A tyrosine on a loop of the target, a bacterial CheW-like domain-containing protein, lay at the centre of the site occupied by a 77-residue minibinder. All structures and outcomes here were computed rather than measured.

Target sequence: MSQILPLIKRIAQNVRDKGGDGRVEKFFIFKLSRKAFAVPAVDVAEVSMPVSLIDIPQHSDFIMGVVNIRGIVIPVINLRSRIGLDADYQSDESSRLLLFSFKAGTYVAMMADDIEYRLREGVVEASGDNSAEERSFRMAVIDNAKYPVLMVDVWLEKNELEILQNVVESF

Starting binder: PTREEMKEMLREAQEAFEELMQEVRENGGSFTDEQLLRFNAMAEYMGKLISELLGGEISPDAVMDAYVEQFKAAASQ

Structure prediction before any mutation:
Amino acid sequence: MSQILPLIKRIAQNVRDKGGDGRVEKFFIFKLSRKAFAVPAVDVAEVSMPVSLIDIPQHSDFIMGVVNIRGIVIPVINLRSRIGLDADYQSDESSRLLLFSFKAGTYVAMMADDIEYRLREGVVEASGDNSAEERSFRMAVIDNAKYPVLMVDVWLEKNELEILQNVVESF
Amino acid sequence: PTREEMKEMLREAQEAFEELMQEVRENGGSFTDEQLLRFNAMAEYMGKLISELLGGEISPDAVMDAYVEQFKAAASQ
Repeated sequence: MSQILPLIKRIAQNVRDKGGDGRVEKFFIFKLSRKAFAVPAVDVAEVSMPVSLIDIPQHSDFIMGVVNIRGIVIPVINLRSRIGLDADYQSDESSRLLLFSFKAGTYVAMMADDIEYRLREGVVEASGDNSAEERSFRMAVIDNAKYPVLMVDVWLEKNELEILQNVVESF
Repeated sequence: PTREEMKEMLREAQEAFEELMQEVRENGGSFTDEQLLRFNAMAEYMGKLISELLGGEISPDAVMDAYVEQFKAAASQ
């Protein structure tokens, strides 16, 4: 009850556009290296506070380590360099662990610099002429702004998926 | 619904929200996909009730931001 007044003050500062129907898809917005991305809400399994990563003795450069979430070992990956961002990152109070579900029962996680817990609605722009570039971003329009849509399975090779599975199986 | 009914609906929604936040705290601060959807639905519902009670437009984002800040402050202790 005492939280209503702070809520009212914040509400006076916010404006939100209403979404349409039909081709509307749902997203969460997160950041990597100060760049905002949209992730399909159906791909998000969990958002958690950062936990200590368990280092692994042999791993590829995109693997940061593993975490144990309620008894399930989940690899933590860093895609920054392969998507054209600065790979170096130091976590702070805004950092969150974002768990993706991208194949039947397969989970991977990323340490996001920030994530919005609010569910956003947007429309994915029609694929134009990028069919020749398999590793490119589709764009989602959310509240009159465009966000690259990050789909983890687009950015991992088949052998990299096998590496992640081997890492999980070693625990 | 009457003004008094809306106040009771808001109180009930706030109680349900507190239960959700307790679930999240017991999970170490993690939101599952189901909990994220409930969180967003509750924020939208409360935003509408607050807007009607105060005579102004209150977005679900503003409701959510307030509760997320409260959650983050508690988790950092």

That tyrosine, Y117, was surrounded by the binder's F31, L36, F39, M64 and V68. Binder residues 31 and 33 formed backbone hydrogen bonds with V47 and A45 on a target strand.

In trial 1, the Q14F/L37V variant was predicted to bind more weakly than the start, which remained the running best. Binder Q14, on helix 1, had no lasting target contact, and L37, on helix 2, only grazed target L119. The variant could not be placed reliably, so its contacts offered no explanation.

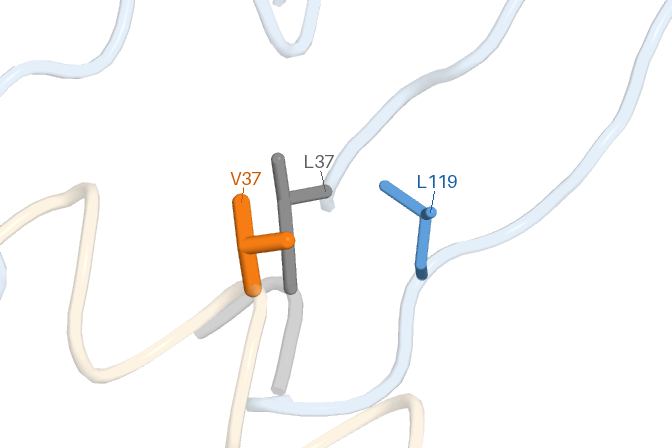
L37V is laid onto the earlier pose beside target L119, with the old side chain gray, the new one orange and the target blue. Only one of the repeated predictions is pictured each time, with dashes for its possible hydrogen bonds; the text counts only contacts that most of the models share.

In trial 2, R38Y greatly tightened predicted binding and was carried forward. The arginine on helix 2 had no steady partner, whereas the tyrosine lay against I8 and K9 on a target helix. An aromatic ring probably suited their hydrocarbon surfaces better than a positive charge beside a lysine. The pose also shifted, bringing binder A16, F31 and L36 against target L5, V47 and L119, respectively.

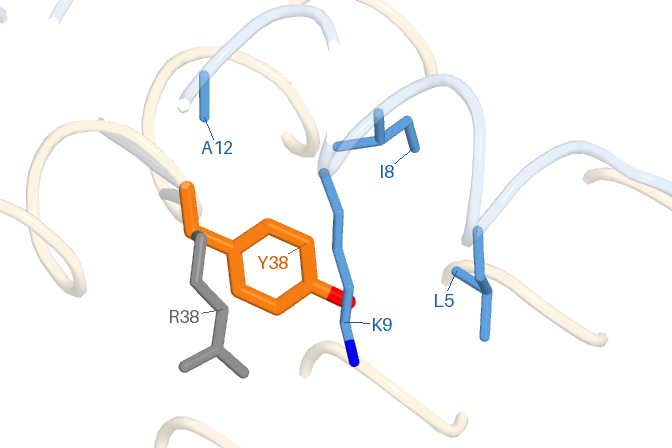
R38Y is shown with target L5, I8, K9 and A12, the old binder laid onto the new pose.

The binder bearing G28M, in trial 3, was expected to stick less well than the running best. Both glycine and methionine at this loop position merely brushed target M49, so the contacts did not explain the loss. The loop may have needed glycine's backbone freedom.

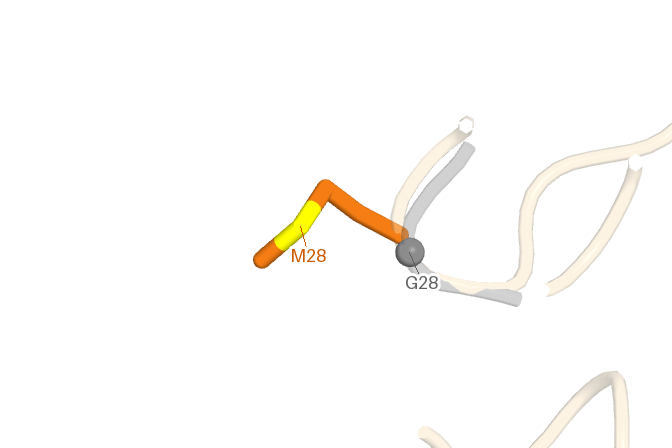
G28M is shown with no target residue near enough to draw.

Versus the running best, trial 4's A13L/D33L variant was the stronger binder in the prediction, and both replacements were kept. On helix 1, A13 had scarcely reached target L5, while leucine met target I4 and I8. On helix 2, L33 gave up the aspartate's salt bridge to target R16, kept the backbone bond to A45, and settled among target F28, A41, V42 and V44. Burying more nonpolar surface probably helped, though neither replacement was tested alone.

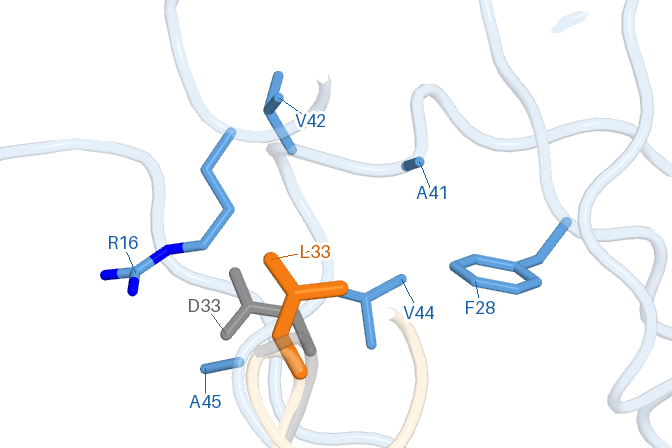
D33L is shown among target R16, F28, A41, V42, V44 and A45.

Introduced in trial 5, E12Y preserved predicted binding and was not adopted. The glutamate on helix 1 had hydrogen-bonded to the side chain and backbone of target S2 and touched I4. Tyrosine instead rested on target M1, as did the binder's E5, E8 and M9, perhaps offsetting the lost bonds.

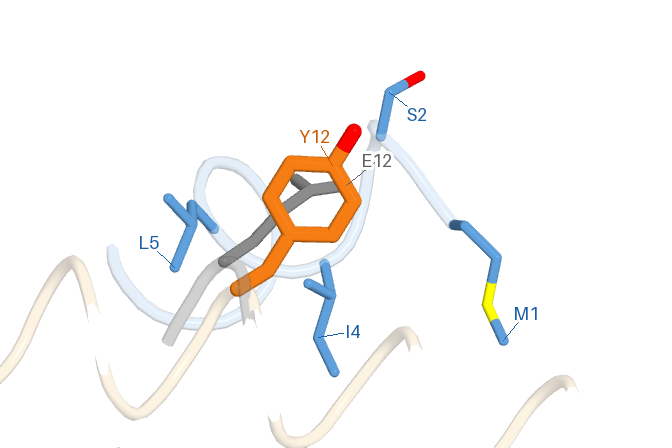
E12Y is shown beside target M1, S2, I4 and L5.

With E12F/A16W, the binder of trial 6 was modelled to hold the target less well than the running best. F12 exchanged the hydrogen bonds to target S2 for contact with M1, while staying against I4. One helical turn along, W16 kept alanine's contact with target L5 and added I8. The extra nonpolar contact did not pay off, and the cost could not be assigned to either ring.

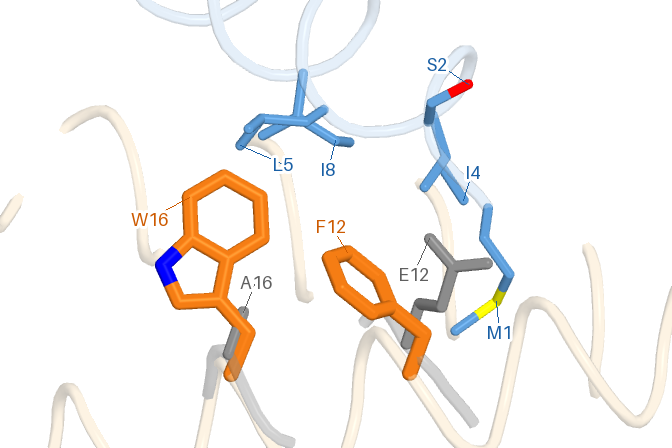
E12F/A16W is shown with target M1, S2, I4, L5 and I8.

In trial 7, F31I/D61Y gave a predicted equal of the running best, which stayed in place. Isoleucine in the binder's loop retained the backbone bond to target V47 and the contact with Y117, but no longer leaned on V47. On helix 3, Y61 reduced a salt bridge with target R118 to a glancing touch, suggesting that this bridge was dispensable here.

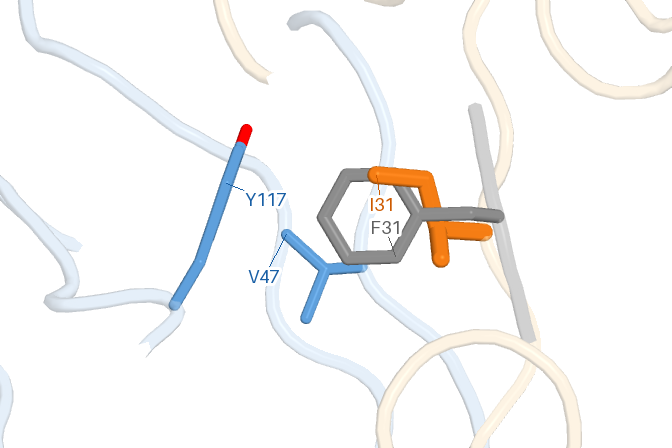
F31I is shown with target V47 and Y117.

Built into the running best in trial 8, F31A/E34D tightened computed binding, and the pair was carried forward. A31 lost the ring's contacts with target V47 and Y117 but kept the backbone bond to V47. On helix 2, the shorter D34 maintained the salt bridge to target R16 and also nestled against it. Binder F39 gained contact with target Y117, and binder V68 with R118, although binder L33 lost some nonpolar contacts. The interface may have seated better overall, but neither replacement could be credited separately.

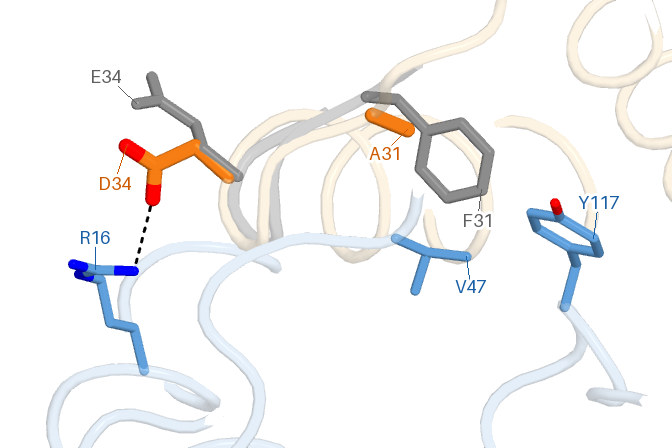
F31A/E34D is shown with target R16, V47 and Y117.

The binder carrying E12M, in trial 9, was predicted to stick about as well as the running best and was set aside. Methionine lost the hydrogen bonds to target S2 but stayed against I4, again suggesting that those bonds were not essential.

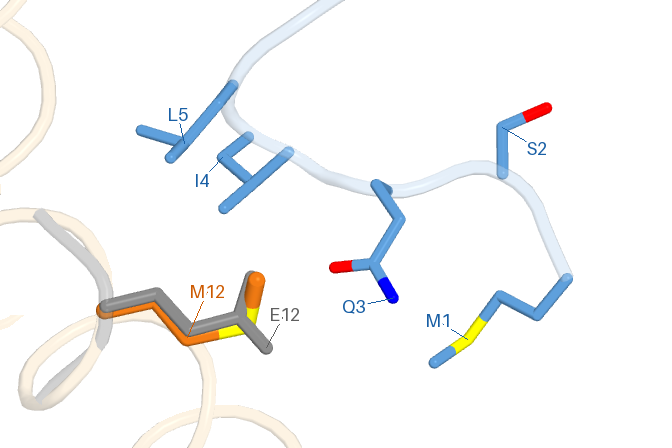
E12M is shown beside target M1, S2, Q3, I4 and L5.

Trial 10's A41T/D65W variant was computed to be about as good as the running best, so neither replacement was kept. On helix 2, threonine firmed up alanine's faint contacts with target I8 and I11. On helix 3, tryptophan lay against target R118 where aspartate had formed a salt bridge. Added packing may have balanced the lost charge pairing.

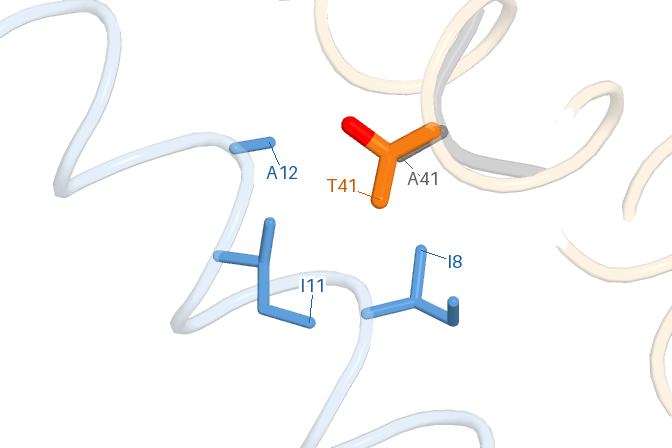
A41T is shown with target I8, I11 and A12.

In trial 11, E12L/L37V loosened predicted binding. L12 touched target M1 in place of S2 and I4. Binder L37 had by now spanned target A12, V15, R16 and L119, whereas the shorter valine reached only A12 and V15. Binder A16 and Y45 also let go of target L5 and I4, so several losses could have contributed.

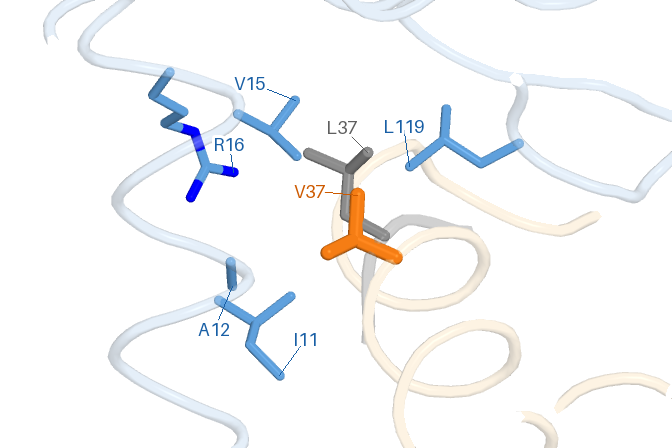
L37V is shown among target I11, A12, V15, R16 and L119.

The binder bearing D61W/V68D, in trial 12, was expected to hold on less well than the running best. W61 lost the salt bridge to target R118 and hardly met that residue. Further along helix 3, V68 had rested against target Y117 and R118; aspartate hydrogen-bonded to their backbones but no longer packed against the tyrosine. Stripping water from a charged group may have cost more than those bonds returned, although W61 could also have been responsible.

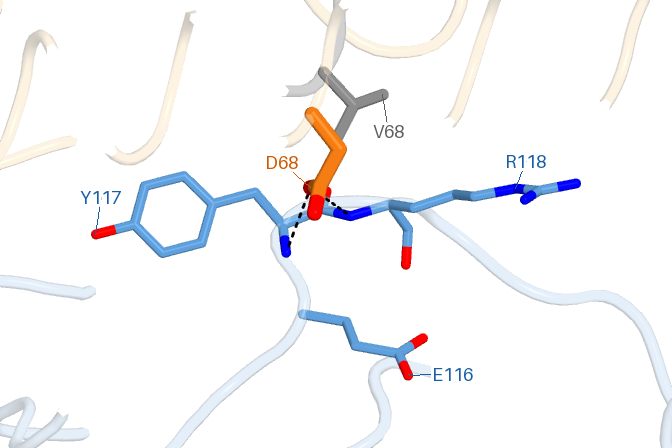
V68D is shown with target E116, Y117 and R118.

Against the running best, trial 13's T32H variant was a predicted tie and was not retained. Both side chains at this loop position skimmed target A45 and E46, and histidine added only a faint contact with target R70, as might be expected at the rim of an interface.

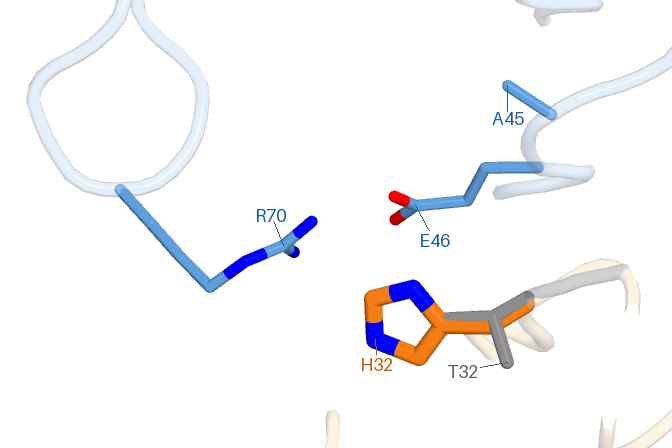
T32H is shown near target A45, E46 and R70.

Made alone in trial 14, L37V preserved modelled binding, and the running best kept its leucine. Valine again held target A12 and V15 while losing R16 and L119. Because this was tolerated, the decline in trial 11 probably came from E12L or from the combination.

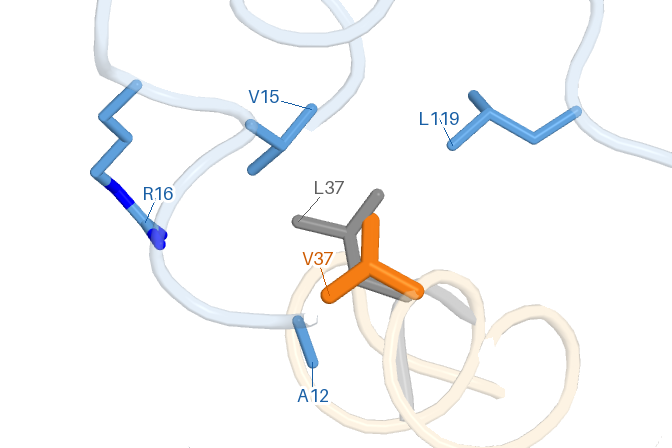
L37V is shown with target A12, V15, R16 and L119.

With L13Q/L36Y, the binder of trial 15 was predicted to stick worse than the running best. The polar Q13 lost leucine's hold on target I4 and I8, and its helix 1 neighbours M9 and E12 lost, respectively, a contact with target I4 and the bonds to S2. On helix 2, Y36 met the same target residues as leucine had: F28, V47 and Y117. This pointed to L13Q as the likelier cause, without excluding a poor fit for the larger tyrosine.

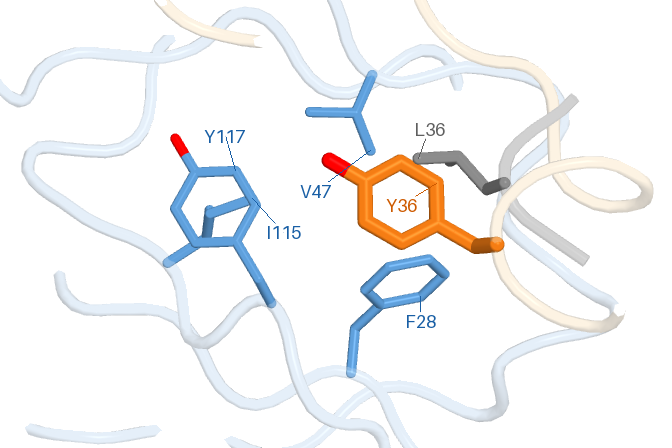
L36Y is shown among target F28, V47, I115 and Y117.

In trial 16, the A31V/F39M variant roughly matched the running best in predicted affinity and did not displace it. V31 kept the backbone bond to target V47, and M39, on helix 2, took over phenylalanine's contact with target Y117. Both interactions apparently accepted more than one nonpolar side chain.

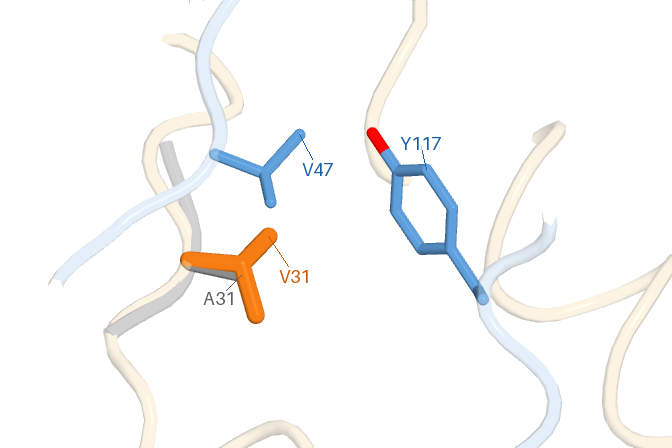
A31V is shown with target V47 and Y117.

The best design overall came from trial 8. It carried A13L/F31A/D33L/E34D/R38Y, had a confidently modelled interface, and was predicted to bind far better than the start.

Final binder: PTREEMKEMLRELQEAFEELMQEVRENGGSATLDQLLYFNAMAEYMGKLISELLGGEISPDAVMDAYVEQFKAAASQ

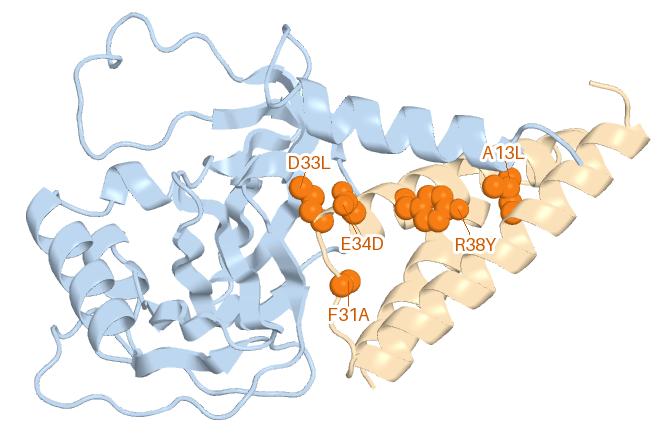
The final complex is shown with the target pale blue, the binder pale orange and the side chains that differ from the start as orange spheres.

The predictions favored a binder that covered the target's nonpolar helical surface around I4 and I8. The clearest evidence was for tyrosine at binder position 38, against target I8 and K9. Leucines at binder positions 13 and 33 were favored as a pair, as were alanine at 31 and aspartate at 34, the latter facing target R16. The best design also kept backbone bonds to target A45 and V47, hydrogen bonds from binder N40 to the target's Y117 loop, and nonpolar side chains at binder positions 36, 39 and 68 around Y117 itself.

Binder positions 12, 31, 32, 37, 39, 41, 61 and 65 tolerated some change without predicted gain. The predictions argued against methionine in place of the binder's G28, and against combinations that put a polar residue at 13, a charge at 68, or large rings at both 12 and 16.